# Recognition of a YhcH/YjgK/YiaL Family Protein by a Nanobody

The target is a bacterial protein of the YhcH/YjgK/YiaL family. Its site combines exposed strands with their neighbouring loops, and the binder is a nanobody. All structures and binding outcomes here are computed, and none comes from an experiment.

Target sequence: MICSSIYSSFDTNLYPSVLKEAISFFKNSDIGNMAPGEYEIDGRNVYYQIIDMTTKNIEDGRPEVHRKYIDIQFLFEGKENIGFVDDHGNNQVDQNLLEERDLLFYKDVSDMTMIAMKPGDFCVFFPNDVHMPGCMRETNMPIRKVVYKVNYDYYKNSK

Starting nanobody: EVQVVESGGGLVQPGGSLRLSCAASGFTFNDPNDLLAWYRQAPGNQHERVAIISKSKATIYPDSVKGRFTISRDNAKNTGYLQMNSLKSEDTAVYYCARLGLDPETGKLMYYWGQGTQVTVSS

Co-folded model of the target and the binder:
């Protein structure tokens, strides 16, 4: 898992090229003027979703993983908490949607680190990163975020 | 069948006011994920979200309309409103209402769009 900001002074040349491309997209794209929906950059190898949603109470959160895609989650507007814990393979499955949606929901996951997201922040979740997005910070509120998806095999083969 | 219908568009002079309405029927969303939003699209432009309101009535506005537009909702009537004050020529667009929520069976985010109502600000 990586957590940073598009406003960070960190040398992005230390990141893989696909992460640098995602950061460039977040900085330079007119995200506020796009309709919510799914958009392709390189077919199903690299695509993103623009999401308008309301943050939820932590008890309504659903811990999840993706096995085929890396999630790069960028907060454009509002405030969000995202839970995180490394997947050690002992979580109880709540709902298996891996074939349909590349999505596995867990239940009874404990000891998550809560990441406080503000506009400009992003997190990278690899296939072994359990994350619980969309949680409220102070109140349930509207947010706009981008979920930037990179195919894991494509990522491993990139330079 | 989910339906979302906008009304209240029209022609107005610069500096004037308009109130748009958004009526929805045919669905139930889990609270708090029942979200209502207004988007607009001018010719040759992409959609811009101009207001969003949660079921608990928390709101966000972009800087372009902040202080001029006010979104509200009546949860009992399943209806939302957009009060637009101090209208400018750049506010000319088709205005769309959308309802957003989680499908209780799949957990998928669902967007339900109206067909749009024209707002024209011209002297």
């Amino acid at each position: 898992m990586i957590c940073s900001s598009i406003y960070s002074s960190f040398d992005t040349n230390l990141y893989p090229s696909v992460l640098k491309e995602a950061i460039s997209f977040f900085k330079n794209s007119d995200i506020g003027n796009m309709a919510p929906g799914e958009y392709e950059i390189d077919g199903r190898n690299v695509y993103y979703q623009i999401i308008d949603m309301t943050t939820k109470n932590i008890e309504d959160g659903r811990p999840e993983v993706h096995r085929k895609y890396i999630d790069i989650q960028f907060l454009f507007e509002g405030k969000e908490n995202i839970g995180f814990v490394d997947d050690h393979g002992n979580n109880q499955v709540d709902q298996n949607l891996l074939e349909e949606r590349d999505l596995l929901f867990y239940k009874d996951v404990s000891d998550m680190t809560m990441i406080a997201m503000k506009p400009g922040d992003f997190c990278v979740f690899f296939p072994n990163d359990v994350h619980m997005p969309g949680c409220m910070r102070e109140t349930n509120m509207p947010i706009r975020k981008v979920v930037y998806k990179v195919n894991y095999d494509y990522y491993k083969n990139s330079k | 069948e989910v339906q979302v219908v906008e009304s209240g568009g029209g022609l107005v002079q610069p500096g004037g006011s308009l109130r748009l309405s958004c009526a929805a029927s045919g669905f139930t969303f889990n609270d708090p994920n029942d979200l209502l939003a207004w988007y607009r699209q001018a010719p040759g432009n992409q959609h811009e979200r101009v207001a969003i309101i949660s079921k608990s009535k928390a709101t966000i506005y972009p800087d372009s309309v902040k202080g001029r537009f006010t979104i509200s909702r009546d949860n009992a009537k399943n209806t939302g409103y957009l009060q637009m004050n101090s209208l400018k020529s750049e506010d000319t667009a088709v205005y769309y209402c959308a309802r957003l929520g989680l499908d209780p069976e799949t957990g998928k985010l669902m967007y339900y769009w109206g067909q749009g109502t024209q707002v024209t600000v011209s002297s």

Numbering is sequential along each chain, rather than by an antibody scheme. Initially, nanobody Y39 hydrogen-bonds to target D52, while nanobody R49 forms salt bridges with target D52 and E77. The nanobody's Y39, Y111 and W113 rest against target P36, and its CDR2 loop covers target P142.

Each variant is built on, and compared with, the best design so far, called the reference. All substitutions are in the nanobody.

## 1. L109H

L109H, in CDR3, is predicted to improve binding. Leucine only grazes target I51, whereas histidine packs against both I51 and M53. Its flat ring may fit these nonpolar side chains well enough to offset a lost hydrogen bond from nanobody Y111 to the target D52 backbone. This variant becomes the reference.

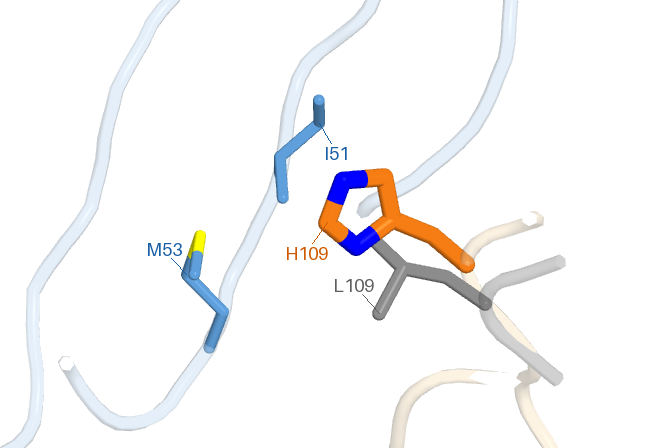
L109H is shown with the old side chain gray, the new one orange, and target I51 and M53 blue. Each close-up shows one of several predicted models, with close polar atoms joined by dashes; the text counts only contacts that most of the models share.

## 2. S56N

S56N, in CDR2, leaves predicted binding about the same. Serine makes marginal contact with target N140, and the longer asparagine hydrogen-bonds to its backbone. Such a bond may do little more than replace one to water. The reference stands.

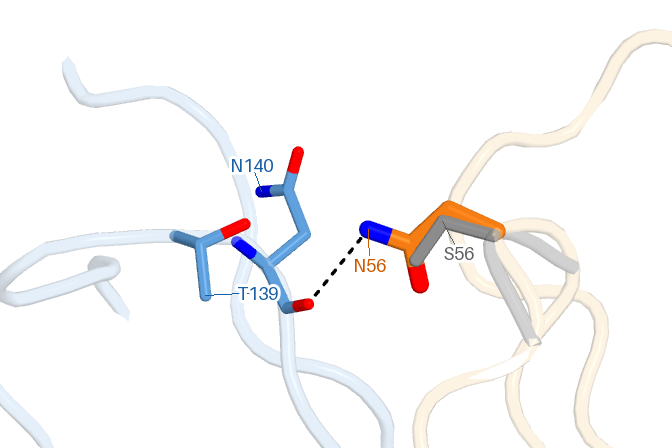
S56N is shown beside target T139 and N140.

## 3. I60T, L100I, P104I and Y111N

With I60T in CDR2 and L100I, P104I and Y111N in CDR3, the nanobody is predicted to bind far more weakly. T60 keeps target E77 but loses P142, residue 100 moves its packing from target D52 to P36, and residue 104 still only brushes target R62. N111 gives up most of the tyrosine's contact with P36, and nanobody H109 leaves target M53. Reduced nonpolar packing is a plausible cause, although no substitution is isolated. None is kept.

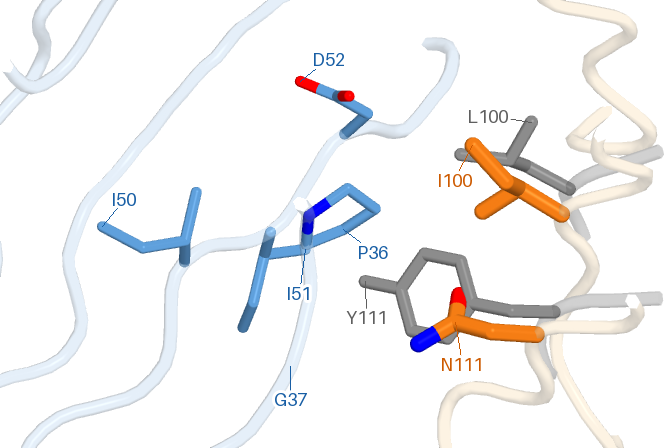
Y111N and L100I appear with target P36, G37, I50, I51 and D52.

## 4. S54A

Predicted binding is essentially unchanged by S54A in CDR2. Both side chains lie against target P142, suggesting that the serine hydroxyl adds little here. The reference retains serine.

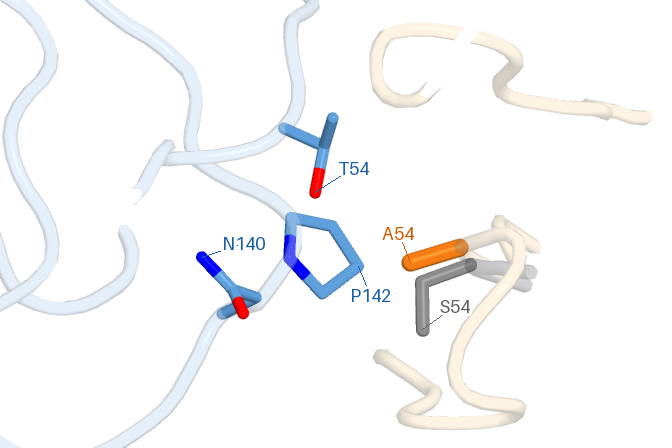
S54A is drawn with target T54, N140 and P142.

## 5. I60E and P104E

Together, I60E and P104E make no appreciable difference to predicted binding. E60 loses packing with target E77 and P142 and places its negative charge near that of E77. Meanwhile, E104 gains a backbone hydrogen bond with target R62. The effects may cancel, or both may be small. Neither substitution is retained.

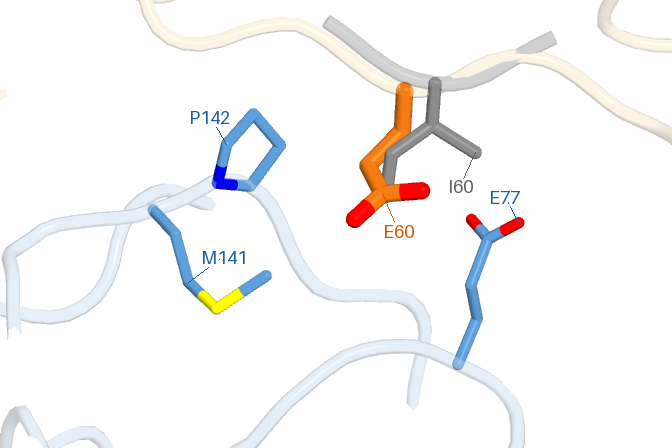
I60E appears beside target E77, M141 and P142.

## 6. S54A, I60A, L100I and Y111A

Combining S54A, I60A, L100I and Y111A is predicted to impair binding severely. Residue 54 shifts from target P142 to T54, A60 keeps only a trace of contact with P142, and I100 scarcely reaches target D52. A111 loses target P36 altogether. As in variant 3, L100 and Y111 are both replaced, which points to this CDR3 pair without distinguishing between them. The reference is unchanged.

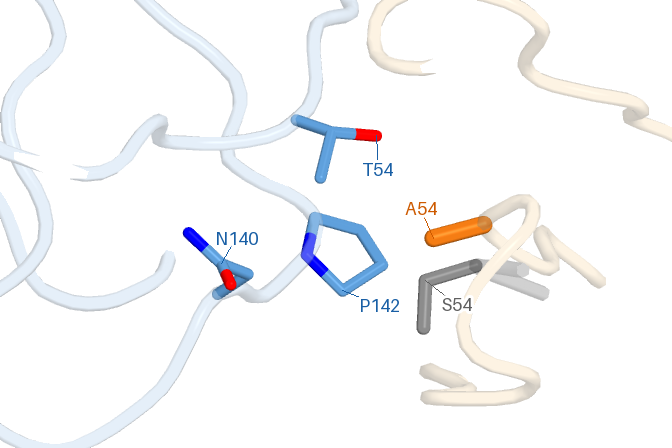
S54A is shown among target T54, N140 and P142.

## 7. P32G and I60A

The variant carrying P32G in CDR1 and I60A in CDR2 is predicted to bind more tightly. A60 surrenders packing with target E77 and P142, and G32 merely skims target T54. However, neighbouring nanobody N33 now packs against T54 and hydrogen-bonds to its backbone, while framework H47 gains a backbone hydrogen bond with the target's own N33. Replacing rigid proline with glycine may let CDR1 settle closer, although neither substitution is tested alone. Both pass into the reference.

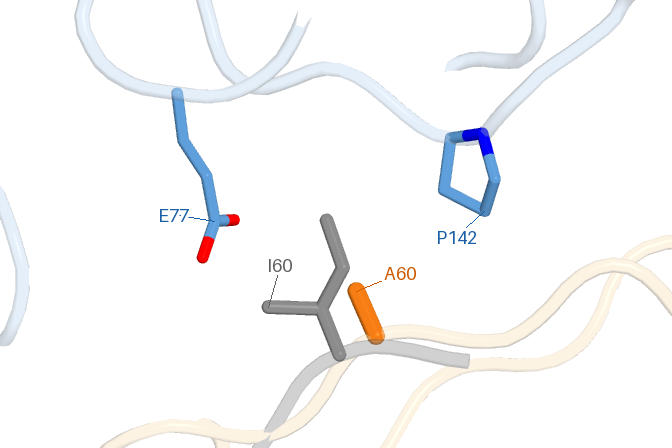
I60A is drawn beside target E77 and P142.

## 8. L35A, S56N, L102Y and K108R

L35A, S56N, L102Y and K108R together are predicted to improve binding. In CDR1, A35 relinquishes packing with target M53 and T54, and nanobody N33 loses its hold on T54. N56 only brushes target N140.

In CDR3, Y102 packs against and hydrogen-bonds to target R62, where leucine has no steady contact. R108 lies against target R101 despite their like charges, as the flat ends of arginines can. Nanobody P104 and G107 add backbone hydrogen bonds with R62 and R101, respectively. Engaging these arginines plausibly outweighs the CDR1 losses, but the credit belongs to the set. All four enter the reference.

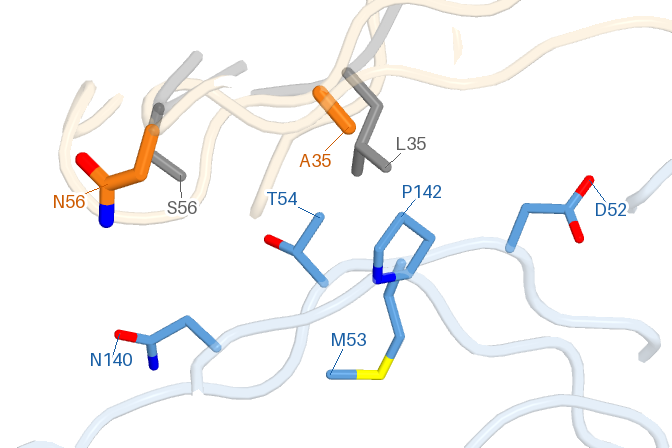
L35A and S56N appear with target D52, M53, T54, N140 and P142.

## 9. N33D, P104D, M110L and Y111I

With N33D, P104D, M110L and Y111I, predicted binding stays roughly level. Residue 33 remains marginal, and residue 110 has no steady target contact. D104 gains a salt bridge with target R62 and a backbone hydrogen bond with target Q95, but nanobody Y102 loses R62. I111 cannot make tyrosine's hydrogen bond to target D52, yet still packs against P36, suggesting that nonpolar bulk matters more here than the hydroxyl. The set is not adopted.

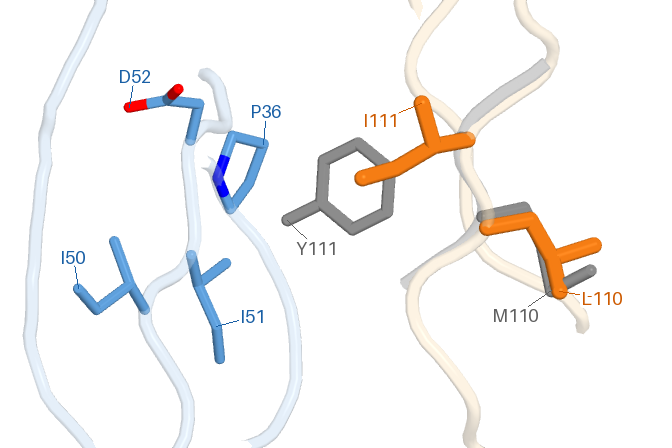
Y111I and M110L are shown with target P36, I50, I51 and D52.

## 10. L36V and A60S

L36V in CDR1 and A60S in CDR2 are jointly neutral for predicted binding. Neither side chain at position 36 makes steady contact with the target. S60 restores packing with target P142 without evident benefit, consistent with a permissive position. The reference stands.

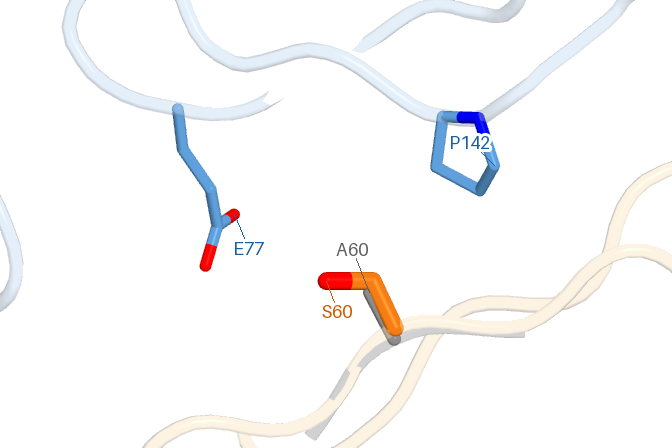
A60S appears next to target E77 and P142.

## 11. T59A and R108Q

The nanobody is predicted to bind about equally well with T59A and R108Q. Residue 59, in CDR2, stays at the fringe of target P142. Q108 preserves packing with target R101 and removes the like charge, but nanobody G107 loses its backbone hydrogen bond there, perhaps offsetting any relief. Neither substitution is carried forward.

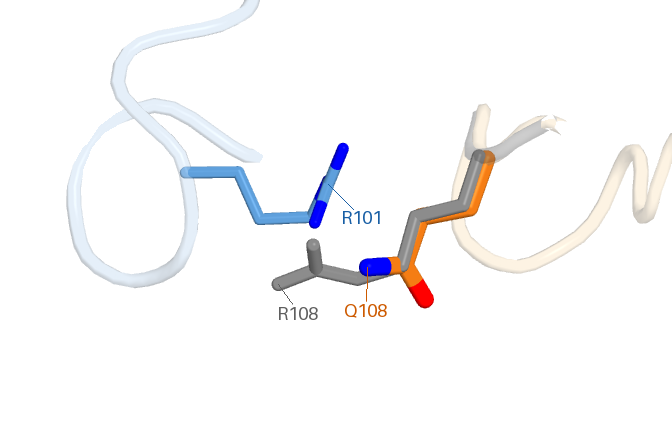
R108Q is drawn with target R101.

## 12. I52N, E105H, T106N and G107W

I52N, E105H, T106N and G107W yield a variant predicted to bind far worse. In the reference, I52 of CDR2 rests on target P142, while CDR3 residues 105 to 107 make backbone hydrogen bonds with target Q95 and R101. The variant cannot be placed reliably, so its contacts are unknown. A polar residue may suit P142 poorly, or tryptophan may crowd the loop. The reference is kept.

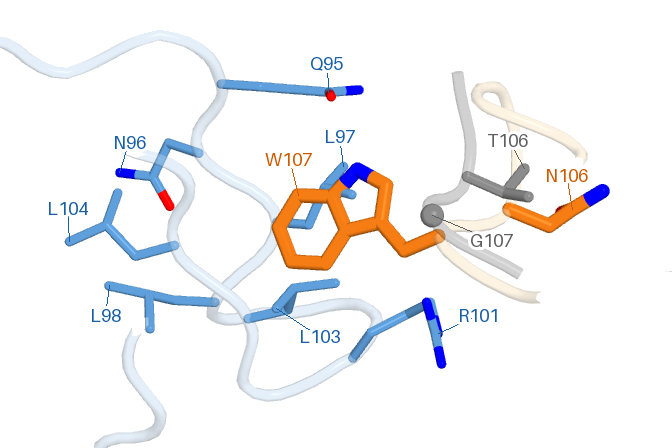
G107W and T106N are overlaid on the reference pose near target Q95, L97, R101 and L103.

## 13. T59I, Y102H, T106E and Y111K

T59I, Y102H, T106E and Y111K are predicted to impair binding greatly. The nanobody shifts on the target, and residue 102 trades target R62 for K56. I59, E106 and K111 have no steady contacts, so the links from position 106 to target R101 and from 111 to target P36 and D52 disappear. Disruption of several CDR3 anchors probably outweighs new packing between nanobody P104 and target I51 and M53. The set is discarded.

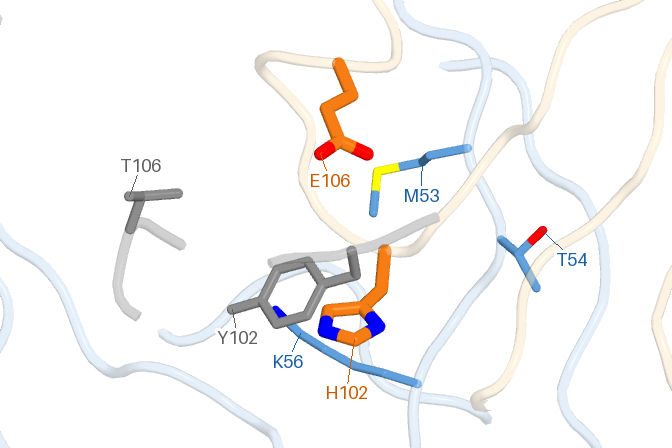
Y102H and T106E appear with target M53, T54 and K56, with the reference overlaid on the variant's pose.

## 14. P104S

P104S has little effect on predicted binding. Serine preserves the backbone hydrogen bond with target R62, so that contact appears not to need the proline ring. Proline stays in the reference.

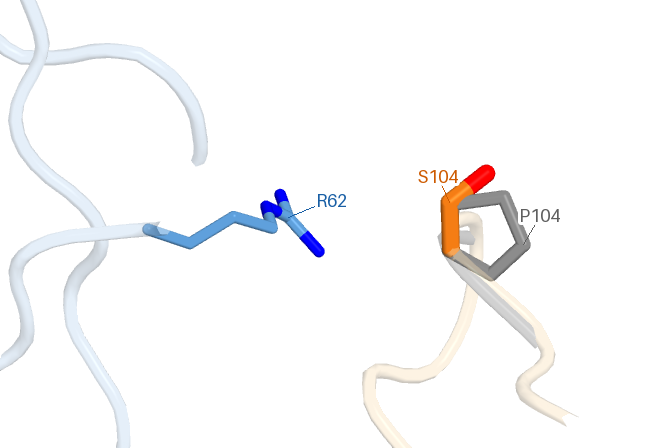
P104S is shown beside target R62.

## 15. I52D and G107R

With I52D and G107R, the nanobody is predicted to bind much more weakly. The original residues contact target P142 and R101, respectively, but no dependable model of the new complex emerges. Aspartate may be too polar for P142, and arginine may be too bulky or too positive beside R101. As in variant 12, both positions change together, so either could be responsible. Neither substitution is kept.

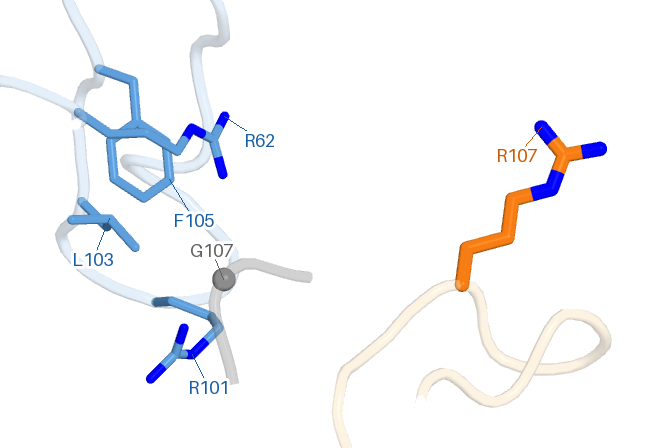
G107R is overlaid on the reference pose with target R62, R101, L103 and F105.

## What the target asks of a binder

The best design is variant 8, which carries P32G, L35A, S56N, I60A, L102Y, K108R and L109H. It is predicted to bind far better than the starting nanobody, and its interface is modelled with confidence.

Final nanobody: EVQVVESGGGLVQPGGSLRLSCAASGFTFNDGNDALAWYRQAPGNQHERVAIISKNKATAYPDSVKGRFTISRDNAKNTGYLQMNSLKSEDTAVYYCARLGYDPETGRHMYYWGQGTQVTVSS

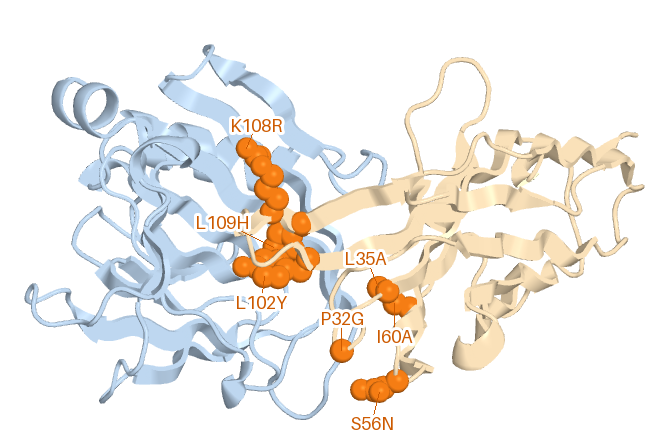
The final complex shows the target in pale blue, the nanobody in pale orange, and side chains that differ from the start as orange spheres.

The predictions favor keeping a framework that meets target D52 and E77 with hydrogen bonding and positive charge, supplied by Y39 and R49, although neither is varied. Target P36 is enclosed by nanobody Y39, W113 and a large residue at 111, where tyrosine or isoleucine can provide the packing.

In CDR3, they favor histidine at 109 against target I51 and M53, the only gain traced to a single substitution. They also favor a loop that engages target R62, Q95 and R101 through its backbone, accompanied by tyrosine at 102. Nanobody positions 54, 56, 60, 104 and 108 tolerate alternatives, and an added hydrogen bond or salt bridge need not improve predicted binding.

The predictions disfavor a polar residue at nanobody position 52 combined with a bulky replacement for G107. They likewise disfavor combinations that strip residue 111 of its packing on target P36, although these also alter L100 or other CDR3 anchors. The cautious choice is to retain I52, L100, G107 and Y111.